Researcher: A leucine on one of the target's strands meets the binder through both its side chain and its backbone. The target is a deaminase domain-containing protein from Aquimarina, possibly just one domain, and the binder is a 69-residue minibinder.

Target: MQRVSTRSDIYEQSKIFPKERLKEFKKSFGKRNLASIKGNVGNKKYSGKIRRSGDEFEGNPIFDTYKVDKQGNIDVDGAWSREWDTEYVMLSEIAQSKGAVKGGVYPKVKGEIIISSELPYCVSCQGVIQDFSDMFPNLDVILIDGLR

Starting binder: QRLSERRVVGEAVLPSGRRVRLEVDENGRAVARRVDTDEIIAEALPASSFRMLNGRIPMISFPNNPRLQ

Predicted structure:
């Protein structure tokens, strides 16, 4: 059974993926980010499943976000909350799975994750990633963006 | 002549002490590789930029749409 390597699928989707998204999400193509996390955090594995922005994190907030506009300006007119960004939600869920709370530091959590994003990380998500890395100082984090 | 070398275009040391490098092959495919095991941990085309976020988080950016959200 060949479900094709994840790297090959992402590359081919970067070439033909807009066509498939257009068939299903014609009017919304390009508006929602696609991202994934692959690796492990402690004994929990993450397969690299593609996730679309717009989900809501369920639980008490663990990380802070900023309102950011399209140009990266913080707290200006036209800026919007980034609590539905894919990276925010995915990292909040990982932290929650480890029982983490805002401001906590958990050096016993180890592993390595690759966070991949179709679009560039905005300034708010870069802050979330930095706080996540500070929270898990012995977890290797590698970022990839611009894959669209 | 037909054998190509992967070019190293960036490198980072992770908190664990492990090394990751960004390589580009003859076809322009960019990969992030863990140095000690040769494992490819990320790949994409075309070649990209490489920087450190917060001095310790390697970020590999491909030149697609840098400011769209």
């Amino acid at each position: 059974m060949q479900r094709v390597s994840t790297r090959s699928d992402i590359y081919e989707q970067s070439k033909i993926f807009p066509k498939e998204r257009l068939k299903e999400f014609k009017k919304s193509f390009g508006k929602r980010n696609l991202a994934s996390i692959k690796g492990n955090v402690g004994n929990k594995k993450y397969s690299g499943k593609i996730r679309r922005s717009g989900d809501e994190f369920e639980g008490n907030p663990i990380f802070d976000t900023y309102k950011v506009d399209k140009q990266g300006n913080i707290d200006v007119d036209g800026a919007w909350s980034r609590e539905w960004d894919t990276e925010y939600v995915m990292l909040s869920e990982i932290a929650q799975s480890k029982g983490a709370v805002k401001g906590g530091v958990y050096p016993k959590v180890k592993g390595e994750i690759i966070i991949s994003s179709e679009l560039p990380y905005c300034v708010s998500c870069q802050g979330v990633i930095q706080d996540f890395s500070d929270m898990f100082p012995n977890l290797d984090v590698i970022l990839i963006d611009g894959l669209r | 002549q037909r054998l190509s070398e992967r070019r190293v275009v960036g490198e980072a040391v992770l908190p664990s002490g492990r090394r990751v490098r960004l390589e580009v092959d003859e076809n322009g495919r960019a990969v992030a590789r863990r140095v000690d095991t040769d494992e490819i941990i990320a790949e994409a085309l075309p070649a990209s930029s490489f920087r450190m976020l917060n001095g310790r988080i390697p970020m590999i950016s491909f030149p697609n749409n840098p400011r769209l959200q």

Modeller: That leucine is target L143. The binder's sixth strand pairs with the backbone there and at D145, while binder L53 and I57 lean against a target helix around I129. Every structure and binding change here is a computational prediction, not an observation.

Researcher: Does M59W make the binder stick better to the target?

Modeller: Yes, predicted binding improves. Binder M59, on the sixth strand, rests against target Y121 and L143. Tryptophan keeps both, reaches Q126 and hydrogen-bonds to D145, though the binder moves and its P58 leaves target I142. A broad ring with a hydrogen-bond donor seems to suit this partly polar patch. This design becomes the running best.

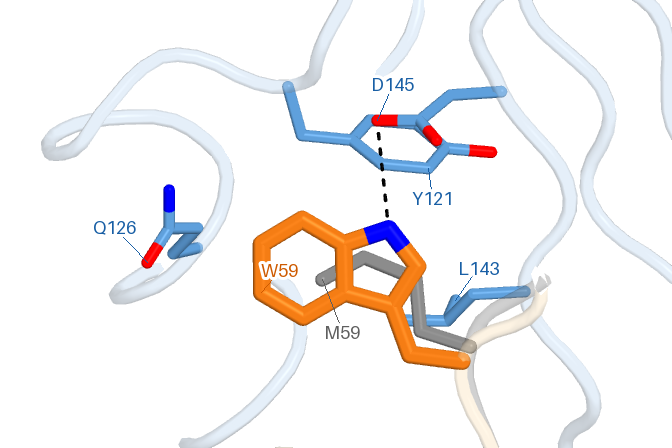
M59W with target Y121, Q126, L143 and D145; in close-ups the old side chain is gray, the new one orange and the target blue. Throughout, dashed lines are the polar contacts of just the one model drawn; the text follows the consensus of the predictions, so the two can differ.

Researcher: What is the impact of N54Y on binding strength?

Modeller: Predicted strength falls sharply. Binder N54 sits in a loop against target Q130, and with tyrosine the complex cannot be modelled reliably. The ring may be too bulky for that turn, but the contacts cannot confirm it.

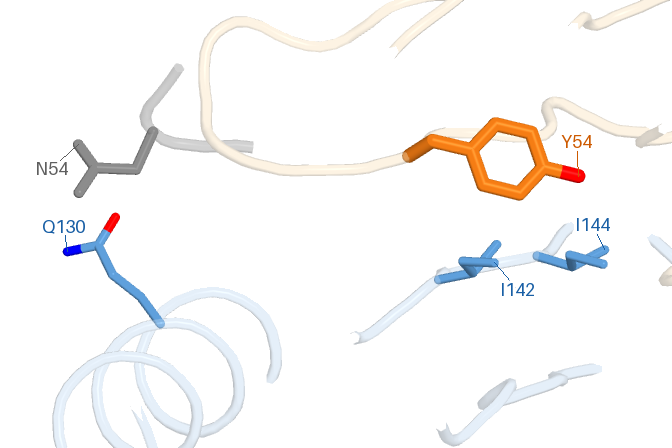
N54Y laid onto the earlier pose, with target Q130, I142 and I144.

Researcher: Do S16Y and I57L together weaken the interaction?

Modeller: Yes, the modelled interaction weakens. Binder S16, in a loop, hydrogen-bonds to target D140, and I57, on the sixth strand, nestles among target I129, S133, V141 and L143. The variant's placement is uncertain. Losing the small hydroxyl or moving the branch point could each spoil a close fit.

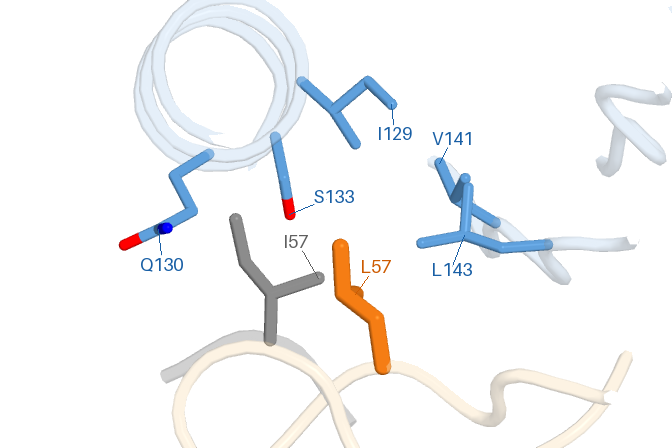
I57L with target I129, Q130, S133, V141 and L143.

Researcher: If I introduce R34N and F62K, does binding go down?

Modeller: Yes, it is predicted to drop, and no dependable complex emerges. Binder R34, on the third strand, forms a salt bridge with target E112, while F62 covers target I144 and L147. Asparagine has less reach, and lysine brings charge to an oily surface. Either could be responsible.

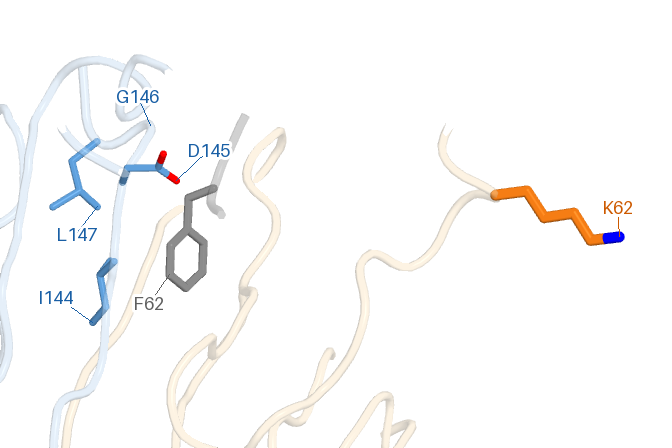
F62K laid onto the earlier pose, with target I144, D145, G146 and L147.

Researcher: Does L68W retain, exceed or fall short of the running best's binding?

Modeller: It retains it, as modelled. Binder L68, in the tail, only grazes target R148, whereas tryptophan spreads over E118, L119, P120 and R148. Extra contact from a presumably flexible end seems to add little, so leucine stays.

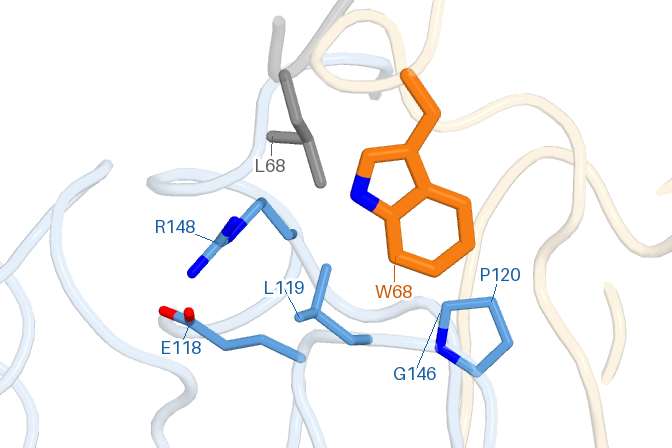
L68W with target E118, L119, P120 and R148, the old binder laid onto the new pose.

Researcher: Do R34E and L53R make the binder stick better?

Modeller: No, predicted binding is far worse, with no trustworthy placement. The first change turns a salt bridge with target E112 into a likely repulsion. The second puts a charge on the fifth strand, where leucine meets target Q126, I129 and L143. Their effects cannot be separated.

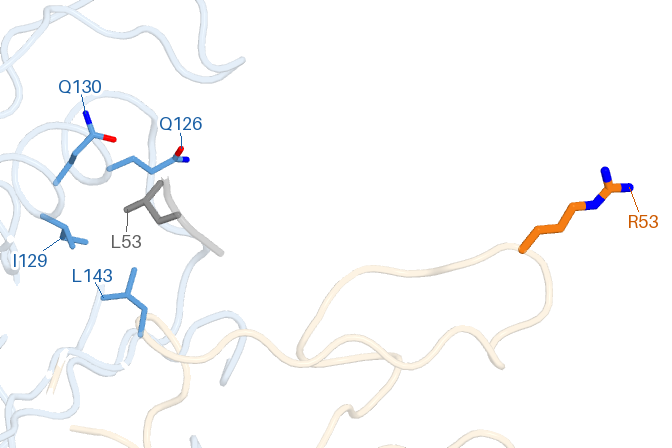
L53R laid onto the earlier pose, with target Q126, I129, Q130 and L143.

Researcher: How does L68M affect binding strength?

Modeller: Computed strength is essentially unaffected. The binder repositions, and methionine gives up leucine's faint touch on target R148 without finding another partner. That touch apparently matters little. The running best still carries only M59W.

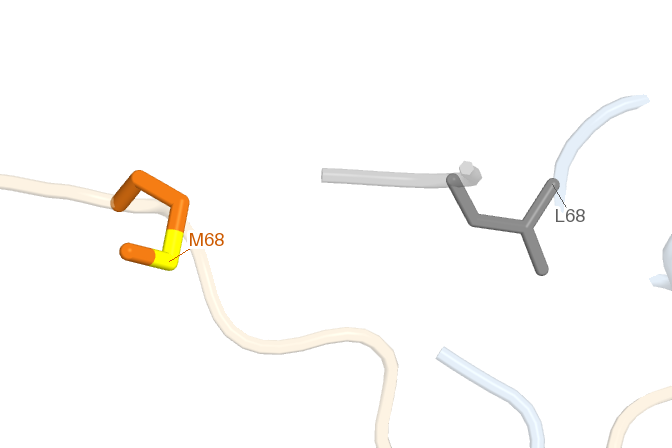
L68M, the old binder laid onto the new pose, with no target residue close enough to draw.

Researcher: Does R34W weaken the interaction?

Modeller: No, the predicted interaction tightens greatly. Tryptophan gives up the salt bridge to target E112 but lies against that residue and target I142. Covering this hydrophobic spot is probably worth more than an exposed ion pair, and neither asparagine nor glutamate offers such a surface. R34W joins M59W in the running best.

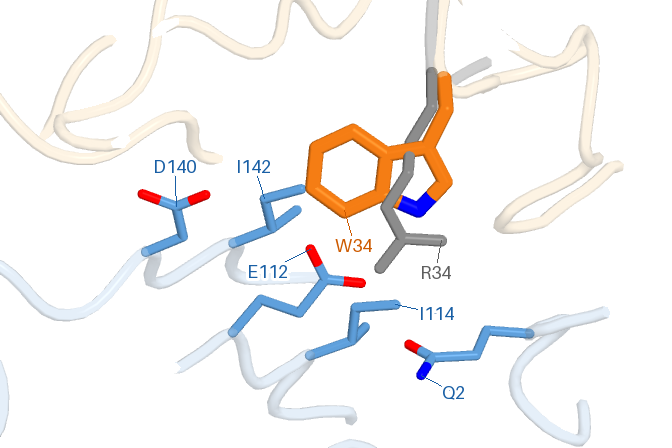
R34W with target E112, I114, D140 and I142.

Researcher: If I introduce N65D, does binding go down?

Modeller: No, it holds steady in the prediction. Binder N65, in the tail, touches target P120 and G146. Aspartate keeps no lasting contact, the binder moves, and its E39 leaves target M1. Those peripheral contacts look dispensable, and the change is not kept.

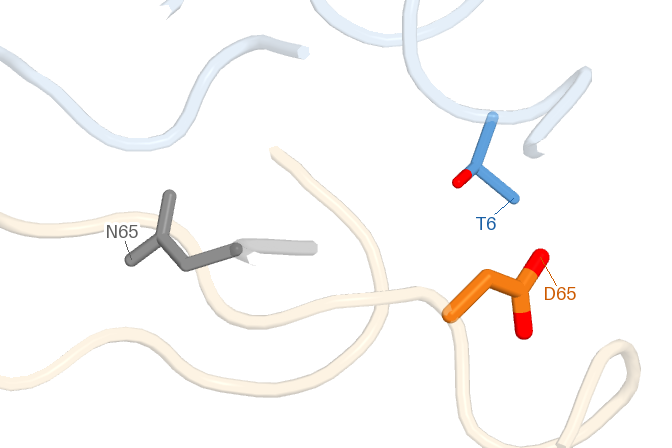
N65D with target T6, the old binder laid onto the new pose.

Researcher: How does L53Q compare with the running best?

Modeller: Its predicted binding falls far short. Binder L53 fits against target Q126, I129, Q130 and L143. Glutamine loses I129 and only skims the others. This single change suggests the hollow between helix and strand needs a nonpolar filling.

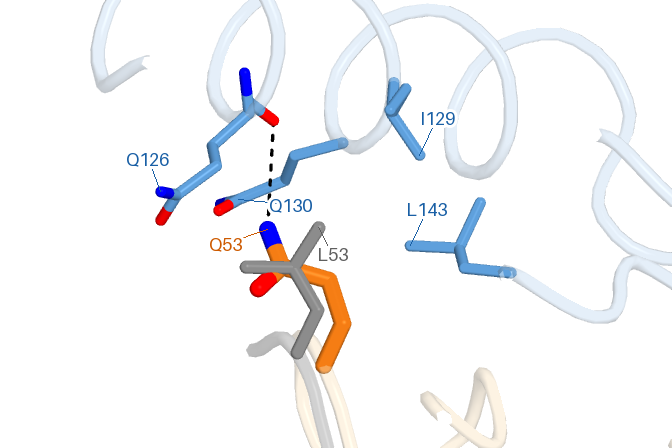
L53Q with target Q126, I129, Q130 and L143.

Researcher: Do A44G and N65D together make the binder stick better?

Modeller: Yes, modelled binding improves. Binder position 44, on the fourth strand, stays clear of the target with either residue. D65 leaves target P120 and G146 to hydrogen-bond with S8. Binder A42 gains target I144, S61 gains L147, and F62 trades side-chain contact with L147 for backbone pairing.

N65D alone is neutral, so glycine may permit this rearrangement, but A44G has no design of its own to show that. Both enter the running best.

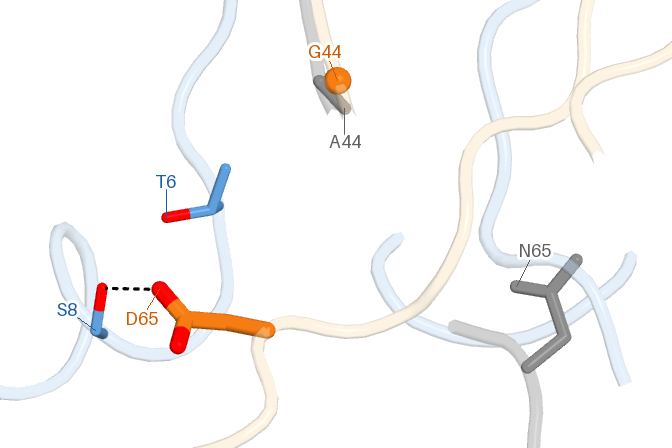
N65D and A44G with target T6 and S8, the old binder laid onto the new pose.

Researcher: What does L45P do to binding strength?

Modeller: Predicted strength is about the same. Neither residue engages the target from this binder loop, which seems to tolerate proline's stiffer backbone. Leucine stays.

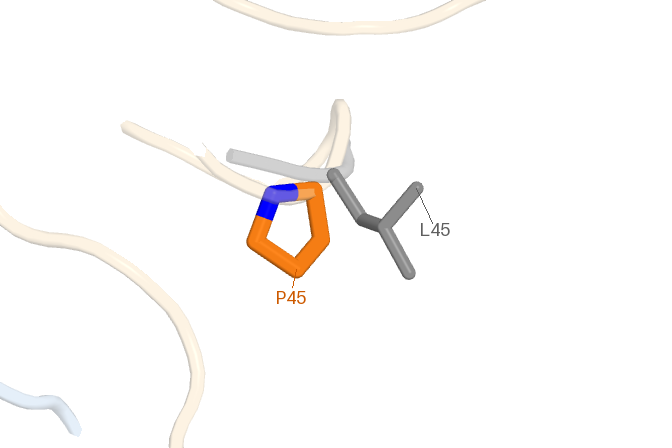
L45P, with no target residue close enough to draw.

Researcher: Do L3F and E26A weaken the interaction?

Modeller: No, the computed interaction is essentially unaffected. Both are binder loop positions off the interface, so the added ring and the removed charge have no target partner. Neither is kept.

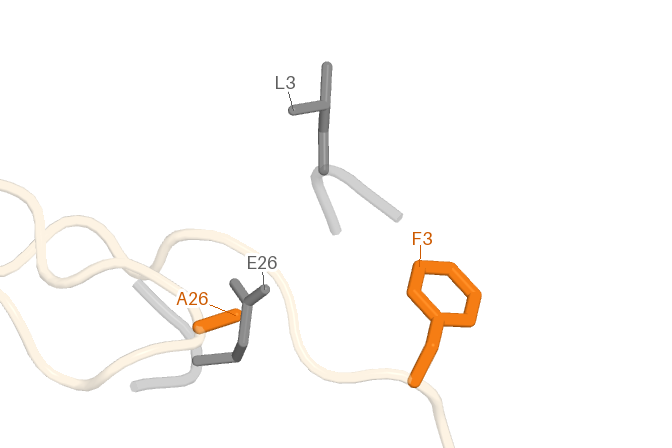
L3F and E26A, the old binder laid onto the new pose, with no target residue close enough to draw.

Researcher: If I introduce R18I and P58Q, does binding go down?

Modeller: Yes, it drops steeply in the prediction, and the binder's position becomes uncertain. Binder R18, on the second strand, supplies the remaining salt bridge to target E112, which isoleucine cannot make. P58 pairs with the backbone of target L143, and its ring may hold the sixth strand in shape. Either loss could matter.

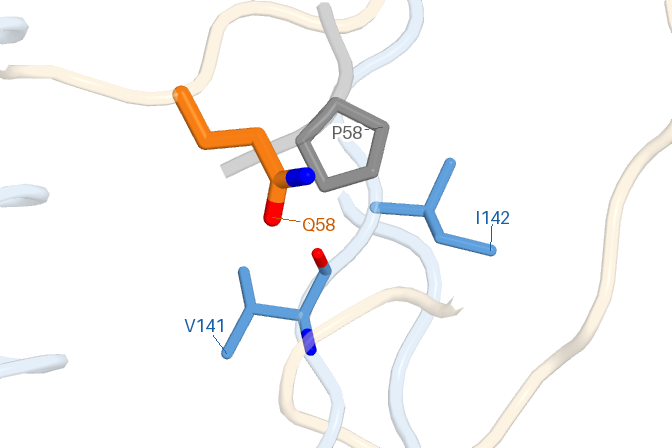
P58Q laid onto the earlier pose, with target V141 and I142.

Researcher: Does M52S retain, exceed or fall short of the running best's binding?

Modeller: It is expected to retain it. Although next to binder L53 on the fifth strand, neither methionine nor serine holds on to the target, which probably explains the tolerance. Methionine stays.

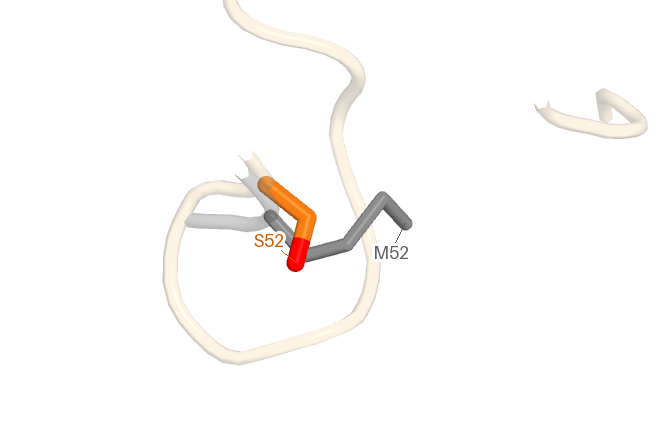
M52S, with no target residue close enough to draw.

Researcher: Do P15R and L68E make the binder stick better?

Modeller: No, predicted binding is much worse. Binder P15, in a loop, rests on target N138 and D140. Arginine adds hydrogen bonds to target S133 and the backbone of F136 and P137. However, the tail loses L68's hold on target R7 and S8, and the binder moves, with E39, I57 and I60 leaving target M1, I129 and I144 respectively. The new bonds apparently cannot repay the lost packing, though neither change can be singled out.

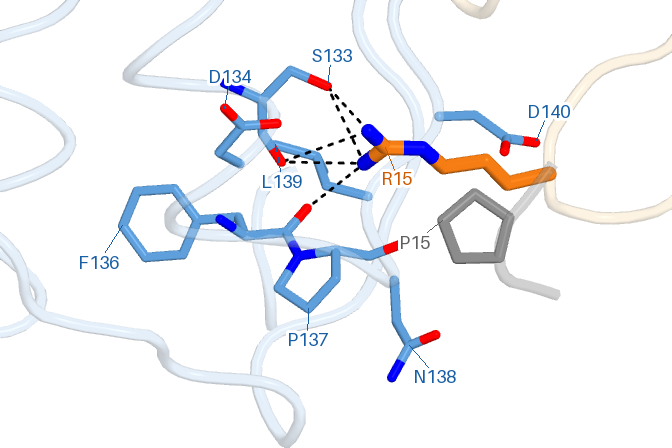
P15R with target S133, F136, P137, N138 and D140.

Researcher: What is the impact of S48A?

Modeller: Modelled strength hardly changes. Binder S48, in a loop, just brushes target L147, and alanine lets go. Binder S61 also leaves L147, while F62 returns from backbone pairing to side-chain contact there. The two arrangements seem comparable, and serine stays.

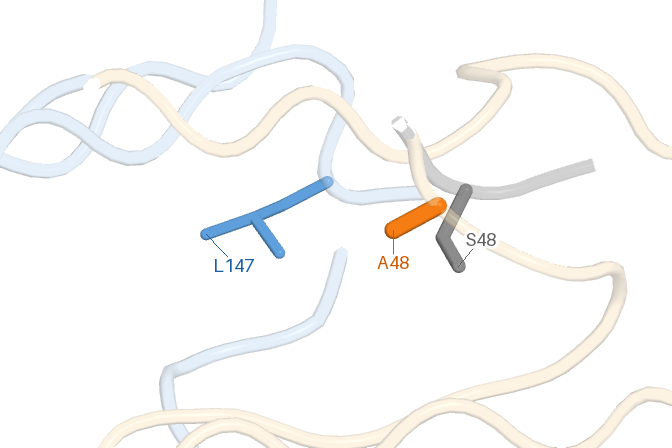
S48A with target L147.

Researcher: Does L53Y weaken the interaction?

Modeller: Yes, it is predicted to weaken. Tyrosine still meets target Q126, I129 and Q130, and hydrogen-bonds to the Q126 backbone, but it loses L143. Binder I57 also parts from target I129, and E43 from target R3. Taken with glutamine's result, this suggests the hollow favors leucine's compact shape as well as its oiliness.

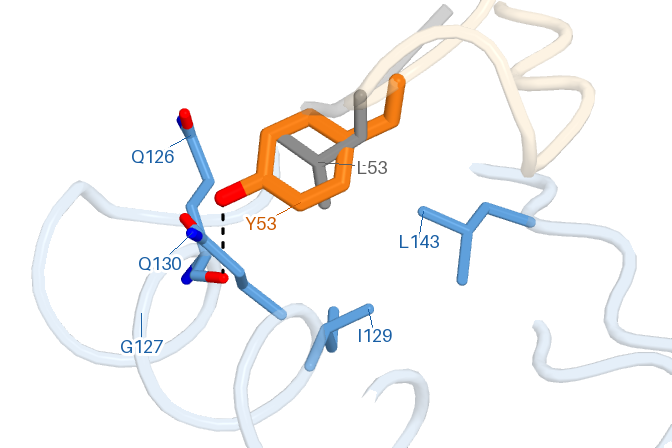
L53Y with target Q126, I129, Q130 and L143.

Researcher: If I introduce I40L, does binding go down?

Modeller: No, predicted binding holds steady. Binder I40, in a loop, lightly touches target M1, Q2 and R3, while leucine settles against R3. This rim seems indifferent to the branching, so isoleucine stays.

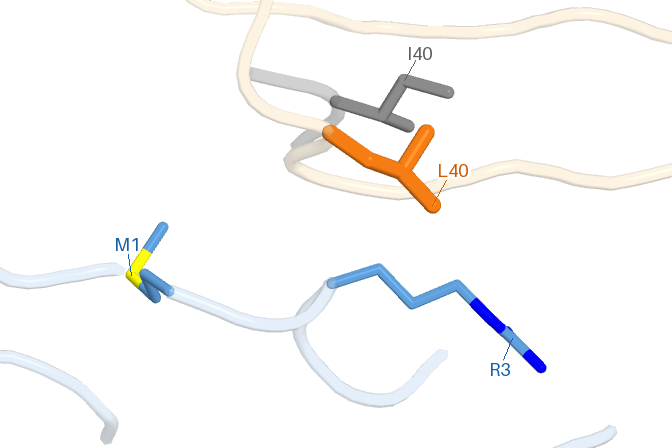
I40L with target M1 and R3.

Researcher: Which design is best overall?

Modeller: The one carrying R34W, A44G, M59W and N65D. Its predicted binding is far better than the start's, and its interface is modelled with confidence.

Final binder: QRLSERRVVGEAVLPSGRRVRLEVDENGRAVARWVDTDEIIAEGLPASSFRMLNGRIPWISFPNDPRLQ

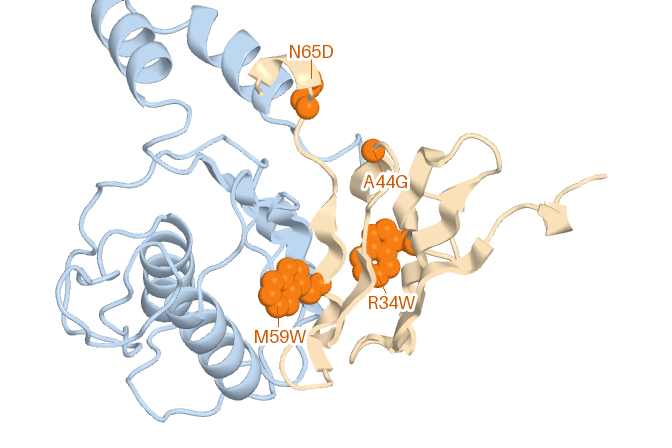
The final complex, target pale blue and binder pale orange, with side chains that differ from the start as orange spheres.

Researcher: What does this target want from a binder?

Modeller: The predictions favor a strand, binder P58 to F62, paired with the target backbone at L143, D145 and L147, with hydrophobic side chains around it. Tryptophan at binder 34 covers target I142, and tryptophan at 59 spans target Y121 and L143 while hydrogen-bonding to D145. Leucine at 53 fills the hollow by target I129, alongside I57. The favored design also keeps binder S16 on target D140 and R18 on E112, though these and I57 are tested only in paired changes. D65 helps, if at all, in company with G44.

The predictions argue against glutamine or tyrosine at binder 53, tyrosine at 54, and hydrogen bonds gained at the cost of central packing. Single changes in the tail or off the interface offer little.